# A three-helix minibinder against a YdeI/OmpD-associated protein

A tyrosine on one of the target's helices is the landmark of this site. Beside it runs a strand presenting isoleucine, aspartate, proline and valine, with arginines around the rim. The target is a protein annotated as bacteriocin-protection, YdeI or OmpD-associated, possibly a single domain of it.

Target sequence: MGALDDGERVTAPDAATWRAWLEANHGRASGAWLVRGRPGFTDRHVSYEDAIRQALCFGWIDGPVRTFDAETGGLWFSPRRPSSGWAATNKARLIELEAAGLMAEAGRRAVEVAKANGSWTVLDNAEAMREPDDLAAALMAVPEARAAWDAFPPSSRKVGIASVDSARRPETRAARIAKIVTDAAEGKRPS

Starting binder, 64 residues: MSDDEYWERYERNQELLYEKAKESGISEEEVLDVMADESYPGDEMDLYVFPILRILKELEDEEE

The predicted pose of the binder on its target:
């Protein structure tokens, strides 16, 4: 799409340079390609871990990757959408960033928004392999589905739980649960 | 995790998304558009591969 093709390319050799760009630009830019070294060429570019930690300080988030040439690629960074769910790895990074005094106001606001609208916890059941009560009841009602579901790989079950919890409307939630049960009874994993 | 390891995981997971999207008639461009809207740290990218495909499928199938 045009936004990704038009995105500014930012070169940063270290965390401080990337942070300085974010500090100056996070409120005005709609996204940017952080230029990254491909394998064998990473020494001149900020590491992934440092880059995502700095972006979180300003309420930004990583996205897709793109290859630019043999030596470089890009990692897309943009403002986190209010509805974007928070994974445990980024929550852990936030704990460390807050303790180190590195969080900016924009990053704190993104967390407050997520806590207020449910996005902070929307992935919790999936990450804990915890079946929501309605999904569990629907699976229990169909013994073949229950049995097949229990035999699915953990990664497949996580996907299904996340799909159910991500539904905003009751009708959508119910439809996703019904599809999971019907598919499981036929030996089909969530997709 | 080393930086090379993160890149390899990221590229592998994104290629998996492309492969699964192709099976559902969803283009690489559509995958990139949805990924630009979501956050997926490299060390837990596999948690998000199939939720992204589900979102893409819903966009292709419906506007309701």
């Amino acid at each position: 799409m045009g936004a990704l093709d038009d995105g500014e390319r930012v070169t940063a050799p270290d965390a401080a340079t990337w942070r300085a760009w974010l500090e100056a630009n996070h409120g005005r830019a709609s996204g940017a390609w952080l230029v990254r070294g491909r394998p064998g060429f990473t020494d001149r570019h900020v590491s992934y871990e440092d880059a995502i930690r700095q972006a979180l300080c300003f309420g930004w988030i990583d996205g897709p990757v793109r290859t630019f040439d043999a030596e470089t690629g890009g990692l897309w960074f943009s403002p986190r959408r209010p509805s974007s769910g928070w994974a445990a790895t980024n929550k852990a990074r936030l704990i460390e960033l807050e303790a180190a005094g590195l969080m900016a106001e924009a990053g704190r606001r993104a967390v407050e928004v997520a806590k207020a609208n449910g996005s902070w916890t929307v992935l919790d059941n999936a990450e804990a392999m915890r079946e929501p009560d309605d999904l569990a009841a629907a699976l229990m009602a169909v013994p073949e589905a229950r049995a097949a579901w229990d035999a699915f790989p953990p990664s497949s079950r996580k996907v299904g739980i996340a799909s159910v919890d991500s539904a905003r409307r009751p009708e959508t939630r119910a439809a996703r649960i019904a599809k999971i049960v019907t598919d499981a009874a036929e030996g089909k994993r969530p997709s | 995790m080393s930086d090379d390891e993160y890149w390899e995981r990221y590229e592998r997971n994104q290629e998996l998304l492309y492969e699964k999207a192709k099976e559902s008639g969803i283009s690489e461009e559509e995958v990139l558009d949805v990924m630009a809207d979501e956050s997926y740290p490299g060390d837990e990218m596999d948690l998000y591969v199939f939720p992204i495909l589900r979102i893409l499928k819903e966009l292709e199938d419906e506007e309701e």

All structures and outcomes here come from computational prediction, with no assay behind them. Each step makes replacements in the binder and compares the result with the reference, the best design so far.

## Helices 2 and 3

The first step, F50Y in helix 3, leaves predicted binding unchanged. Phe50 rests against target Val159, whereas tyrosine only grazes target Ser83, Ser84 and Gly85. The original hydrophobic contact seems dispensable, and the starting design remains the reference.

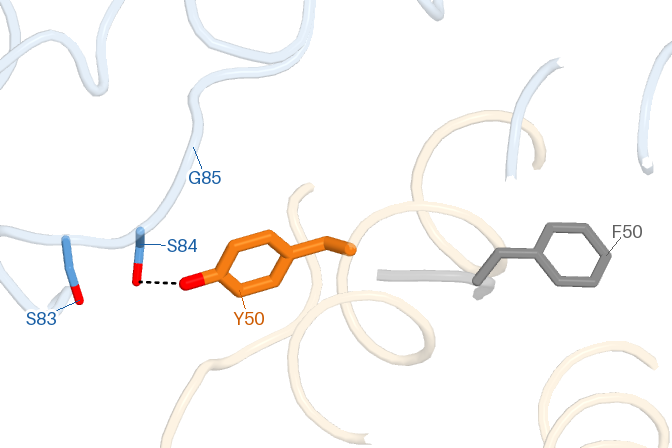
F50Y near target Ser83, Ser84 and Gly85, with the old side chain gray, the new one orange and target residues blue. Here and below, any dashes link polar atoms that lie close in one sampled model; some don't hold up in repeat predictions, and the text doesn't count them.

With L32E+Y48D, computed binding holds level. In helix 2, position 32 exchanges packing on target Pro64 for a salt bridge to target Arg66. In helix 3, binder Tyr48 lies against target Ala87 and Leu123, contacts the shorter aspartate loses. Gains and losses may cancel; neither replacement is kept.

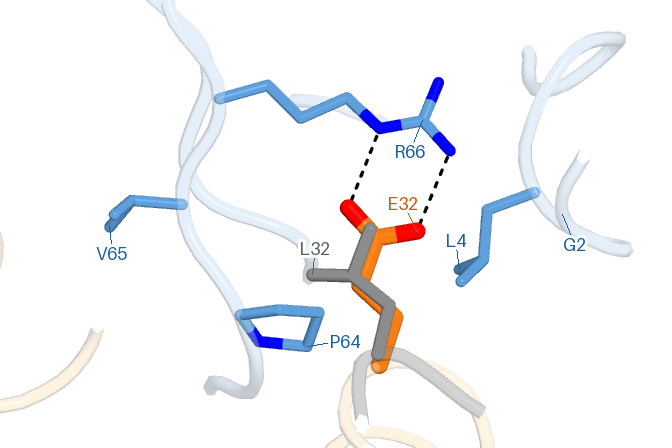
L32E beside target Pro64, Val65 and Arg66.

## Helix 1 and the central loop

D3Y+D33L reduces predicted binding. In the reference, Asp3 of helix 1 pairs with target Arg36, touches target Ser47 and hydrogen-bonds to the backbone of target Tyr48. Asp33 of helix 2 touches target Met1. The variant cannot be placed reliably, so its contacts offer no explanation.

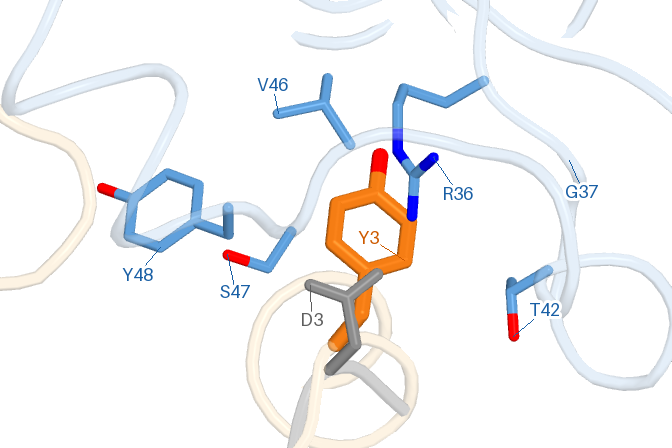
D3Y with target Arg36, Ser47 and Tyr48.

The modelled interaction gets weaker with D3R+Y10F+P41E. Arg3 abandons the aspartate's salt bridge and backbone bond, reaching the backbone of target Thr42 and His45 instead. Phe10, also in helix 1, lacks the hydroxyl that bonds to target Asp62. In the loop between helices 2 and 3, Glu41 gains a salt bridge to target Arg80 that proline cannot make, evidently without rescuing the combination.

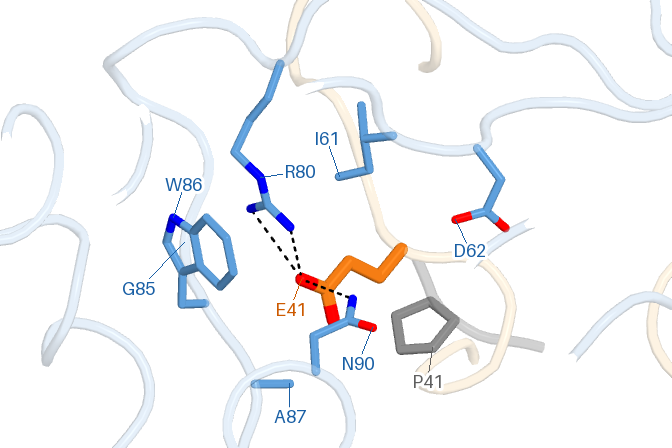
P41E among target Ile61, Arg80 and Asn90.

D3N alone makes no appreciable difference to predicted binding. Asparagine loses the salt bridge to target Arg36 but preserves the contact with target Ser47 and the bond to the target's Tyr48 backbone. Shape and hydrogen bonding appear to matter more than charge here. Asp3 stays.

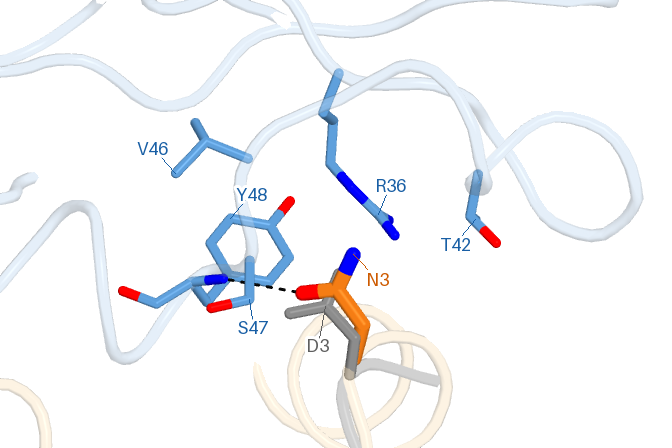
D3N near target Arg36, Ser47 and Tyr48.

Computed binding goes down sharply with E11D+G42F. Glu11 of helix 1 originally pairs with target Arg38, and the backbone of loop residue Gly42 bonds to target Tyr48. No dependable pose emerges for the variant. A phenyl ring might crowd the loop, but the shortened acid could also contribute.

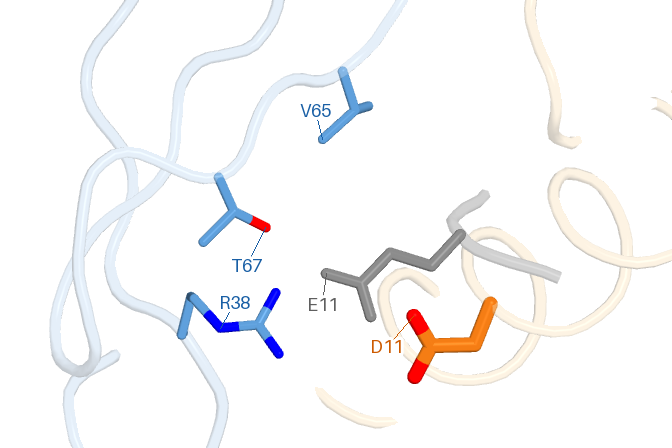
E11D with target Arg38, Val65 and Thr67.

E11Y+E58Y is expected to leave affinity about the same. Tyr11 trades the salt bridge to target Arg38 for packing on target Pro39 and Val65. In helix 3, Tyr58 gives up the pairing with target Arg176 and finds no lasting partner. These salt bridges seem expendable, though the variant is not retained.

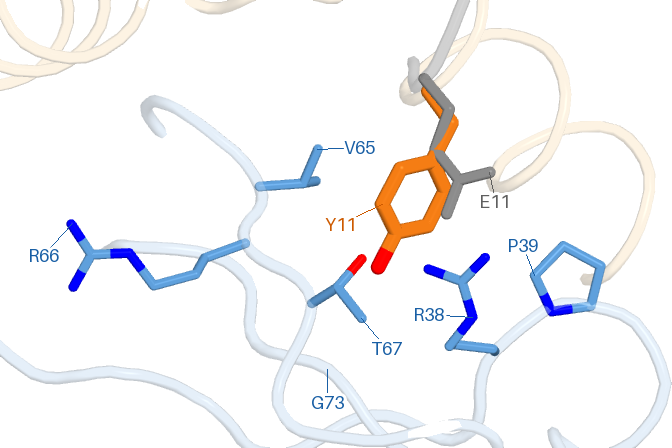
E11Y among target Arg38, Pro39 and Val65.

Predicted binding is also unchanged by D33N+P41I. Asn33 leaves target Met1 and merely brushes target Leu4. Ile41 settles against target Ile61, where proline makes only glancing contacts nearby. This hydrophobic match brings no net benefit, and the reference stands.

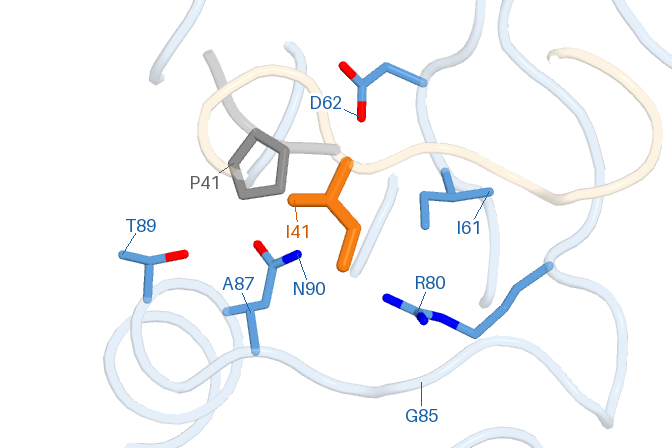
P41I near target Ile61, Asp62 and Arg80.

E11M improves predicted binding. The salt bridge to target Arg38 gives way to packing on target Val65, while binder Ser39 gains a bond to the target's Arg81 backbone. Flexible, nonpolar methionine may suit the strand's surface. Tyrosine reaches the same valine without a gain, albeit alongside E58Y, so that contact may not be the whole explanation. E11M becomes the reference.

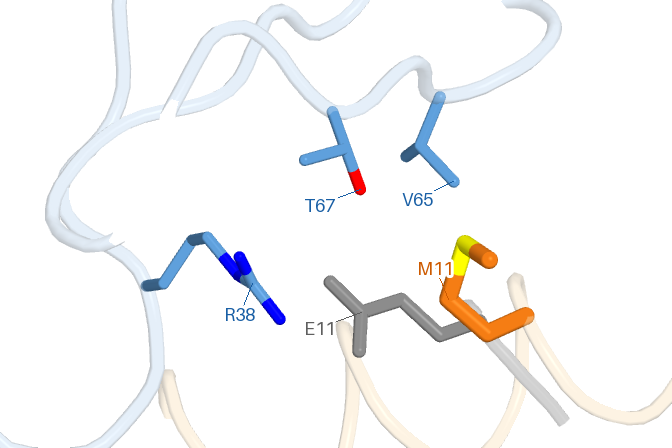
E11M beside target Arg38, Val65 and Thr67.

## Helix contacts on either side of the loop

Q14E+L32F+L47S is expected to reduce affinity. Glu14 in helix 1 retains glutamine's contacts with target Pro64 and Val65, and Phe32 extends leucine's packing to target Leu4 and Trp76. In helix 3, Ser47 loses leucine's contact with target Lys158. The binder shifts, and no single replacement can be blamed.

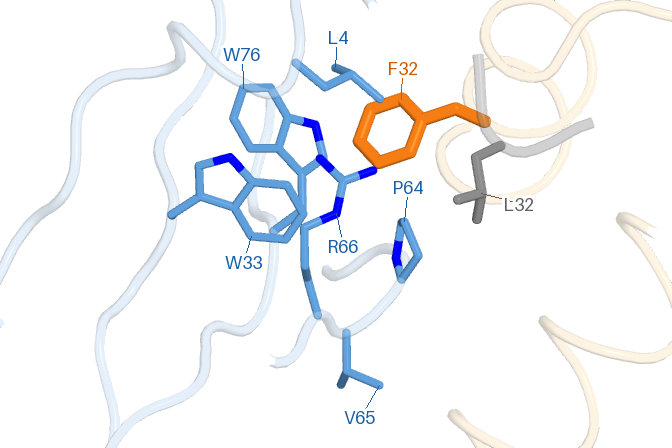
L32F among target Leu4, Pro64 and Trp76.

With L47R, the modelled interaction gets much weaker. Leucine lies along target Lys158; arginine instead forms a salt bridge with target Asp62 in a displaced pose. Binder Tyr48 and Phe50 lose their packing on target Leu123 and Val159. The new ion pair apparently cannot repay the unseating of helix 3.

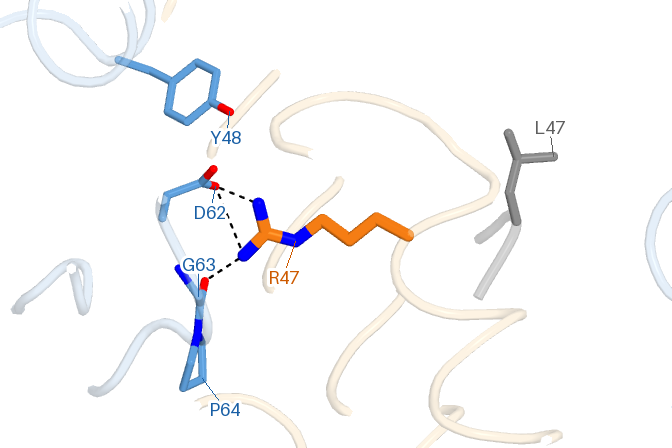
L47R with target Tyr48, Asp62, Gly63 and Pro64.

D3G lowers computed binding. Glycine keeps only a faint contact with target Tyr48, losing the backbone bond, the salt bridge and the packing on target Thr42 and Ser47, and the pose moves. Since asparagine is tolerated, the likely cause is the missing polar side chain, perhaps compounded by glycine's poor helix propensity.

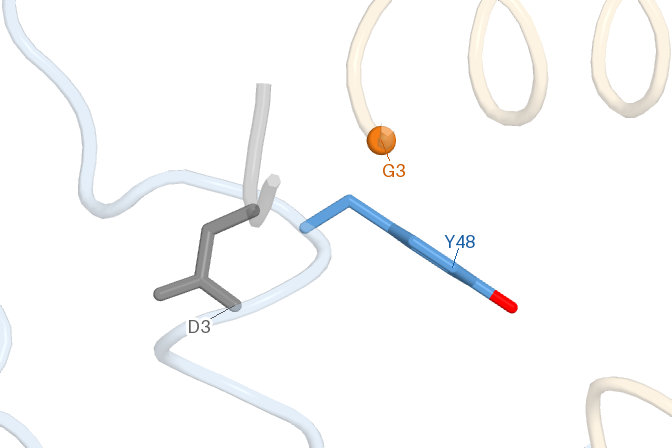
D3G near target Tyr48.

## The loop and the target's strand edge

Computed binding goes up with S39Q+G42S. Ser39 already bonds to target Arg81 and Ser84, but the longer glutamine also reaches target Ser78 and the Pro79 backbone while packing on target Ile61. Ser42 offers a hydroxyl to target Asp62, which glycine scarcely contacts. Neutral hydrogen-bonding groups seem well matched to this polar surface, although their separate contributions are unknown. Both join Met11 in the reference.

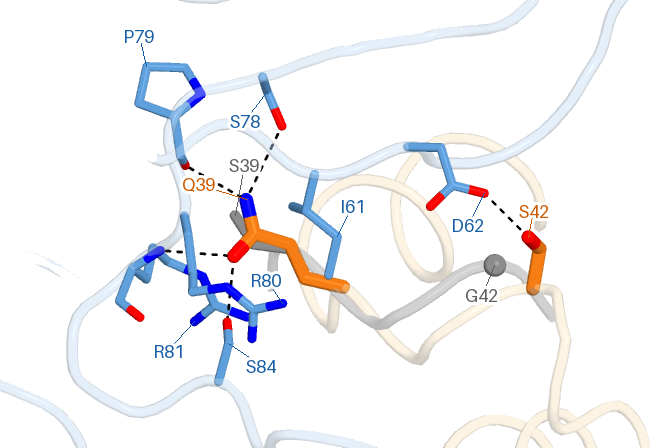
S39Q+G42S among target Ile61, Asp62, Ser78, Pro79, Arg81 and Ser84.

## The flanking faces of helices 1 and 3

R54N, in helix 3, leaves the modelled interaction as it is. Arg54 sits near the like charge of target Arg176, while asparagine only skims target Ser191. Any repulsion relieved is presumably small, and the replacement is set aside.

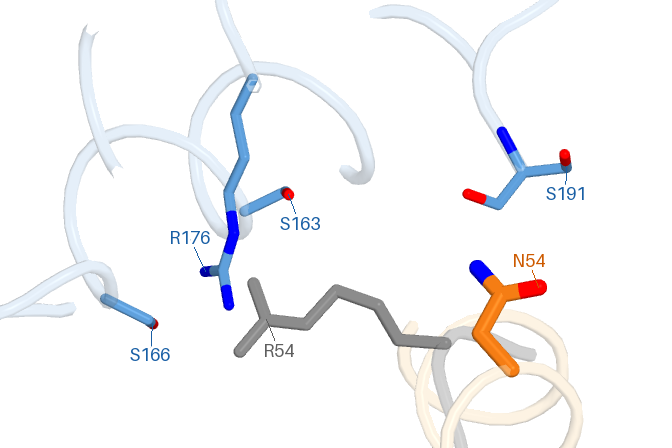
R54N near target Arg176 and Ser191.

Predicted binding stays level with Y6R+Y10A, both in helix 1. Arg6 keeps tyrosine's packing on target Tyr48 and turns a hydrogen bond with target Glu49 into a salt bridge, though it approaches target Arg93. Ala10 still touches target Val65 but loses target Tyr48, Leu75 and Asp62. Neither ring appears essential in this combination; the reference is unaltered.

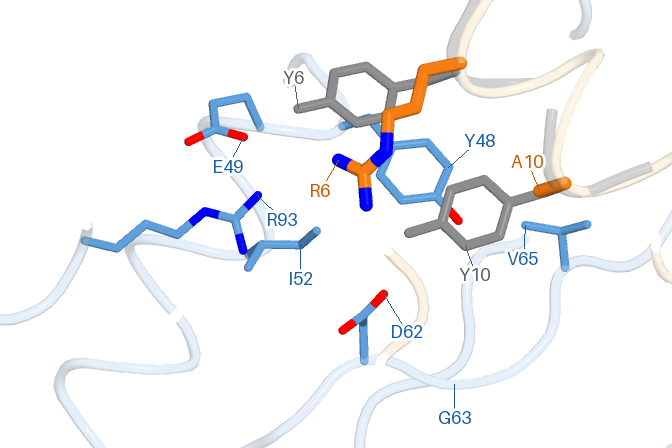
Y6R+Y10A with target Tyr48, Glu49, Asp62, Val65 and Arg93.

F50Y, tried on the current reference, again has no clear effect on computed binding. Phenylalanine now has only marginal contact with target Val159, and tyrosine rests on target Ser191. The position seems indifferent to the added hydroxyl, so Phe50 stays.

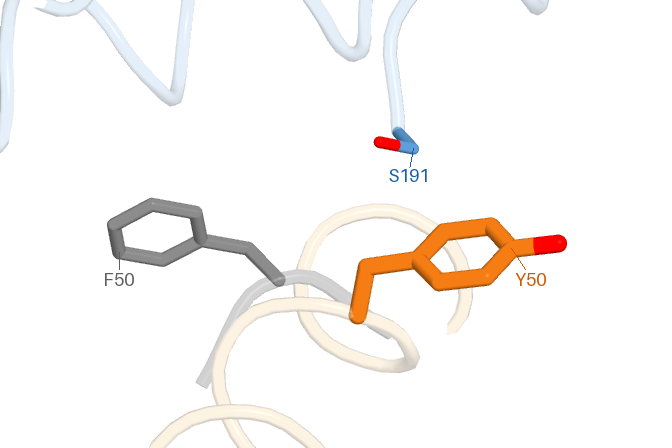
F50Y beside target Ser191.

Y6R+F50E+R54N is expected to enhance affinity. Arg6 packs on target Tyr48, this time without engaging target Glu49. Glu50 trades a faint contact with target Val159 for packing on target Ser191, Asn54 removes the charge near target Arg176, and binder Leu47 gains contact with target Ser155. A more polar helix 3 may sit better here, but R54N alone is neutral and the contacts do not single out a cause. All three enter the reference.

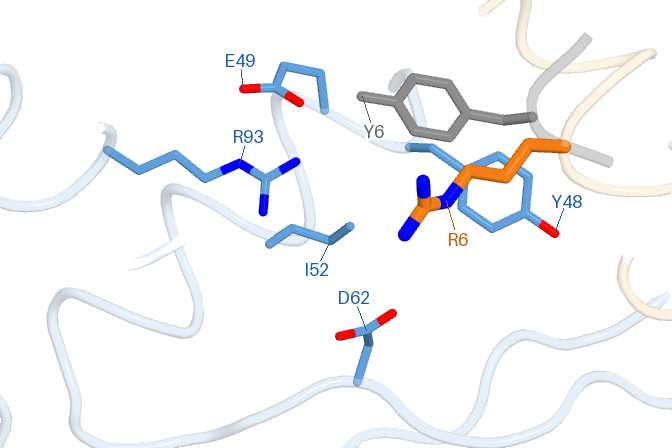
Y6R among target Tyr48, Glu49 and Arg93.

## Around the target's central strand

Q14M+E29Q+P41R weakens the modelled interaction. Met14 cannot make glutamine's bond to the target's Val65 backbone, and Gln29 in helix 2 loses glutamate's bond to the target's Gly2 backbone. Arg41 leaves proline's place against target Ala87 and Leu123 to pair with target Asp62, close to target Arg93. The pose shifts and binder Ser42 loses its bond to that aspartate, suggesting that the new salt bridge competes with it.

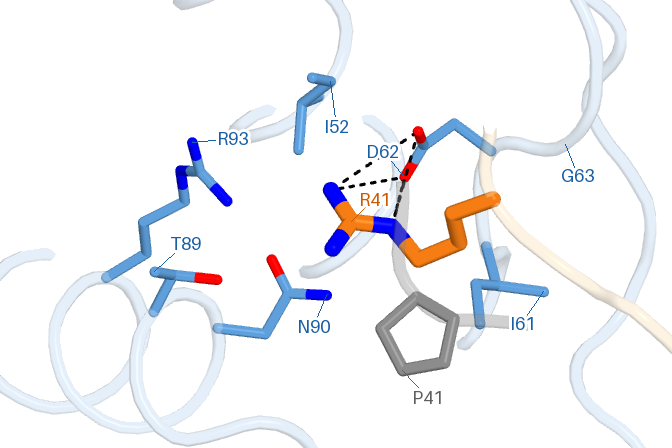
P41R with target Ile61, Asp62 and Arg93.

## What the target asks of a binder

The best design carries Y6R+E11M+S39Q+G42S+F50E+R54N. Its predicted binding is greatly improved over the start, and its interface is modelled with confidence.

Final sequence: MSDDERWERYMRNQELLYEKAKESGISEEEVLDVMADEQYPSDEMDLYVEPILNILKELEDEEE

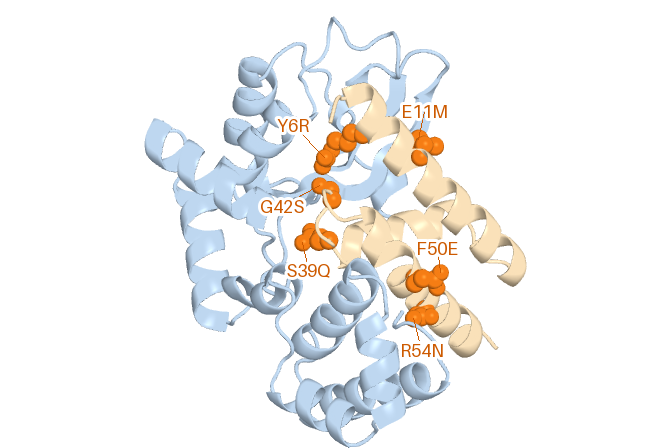
The final complex, with the target pale blue, the binder pale orange and the replaced side chains as orange spheres.

In helix 1, the predictions favor aspartate or asparagine at position 3 to bond to the target's Tyr48 backbone, and methionine at 11 against target Val65. Binder Trp7 packs broadly and Gln14 bonds to the strand's backbone, but the former is never varied and the latter only in combinations. Helix 2 covers target Pro64 with the nonpolar Leu32, Met35 and Ala36.

In the loop, they favor glutamine at 39 together with serine at 42, reaching the target's Ser78–Ser84 segment and Asp62, with proline or isoleucine at 41. In helix 3, they favor leucine at 47 along target Lys158. Glu50 and Asn54 are supported as a set with Arg6.

The predictions argue against glycine at binder position 3 and arginine at 47, and less directly against bulk at 3 or 42 and charge at 41. A new salt bridge is by itself a poor guide on this target, especially one to its Asp62 that comes with a shift in the binder's pose.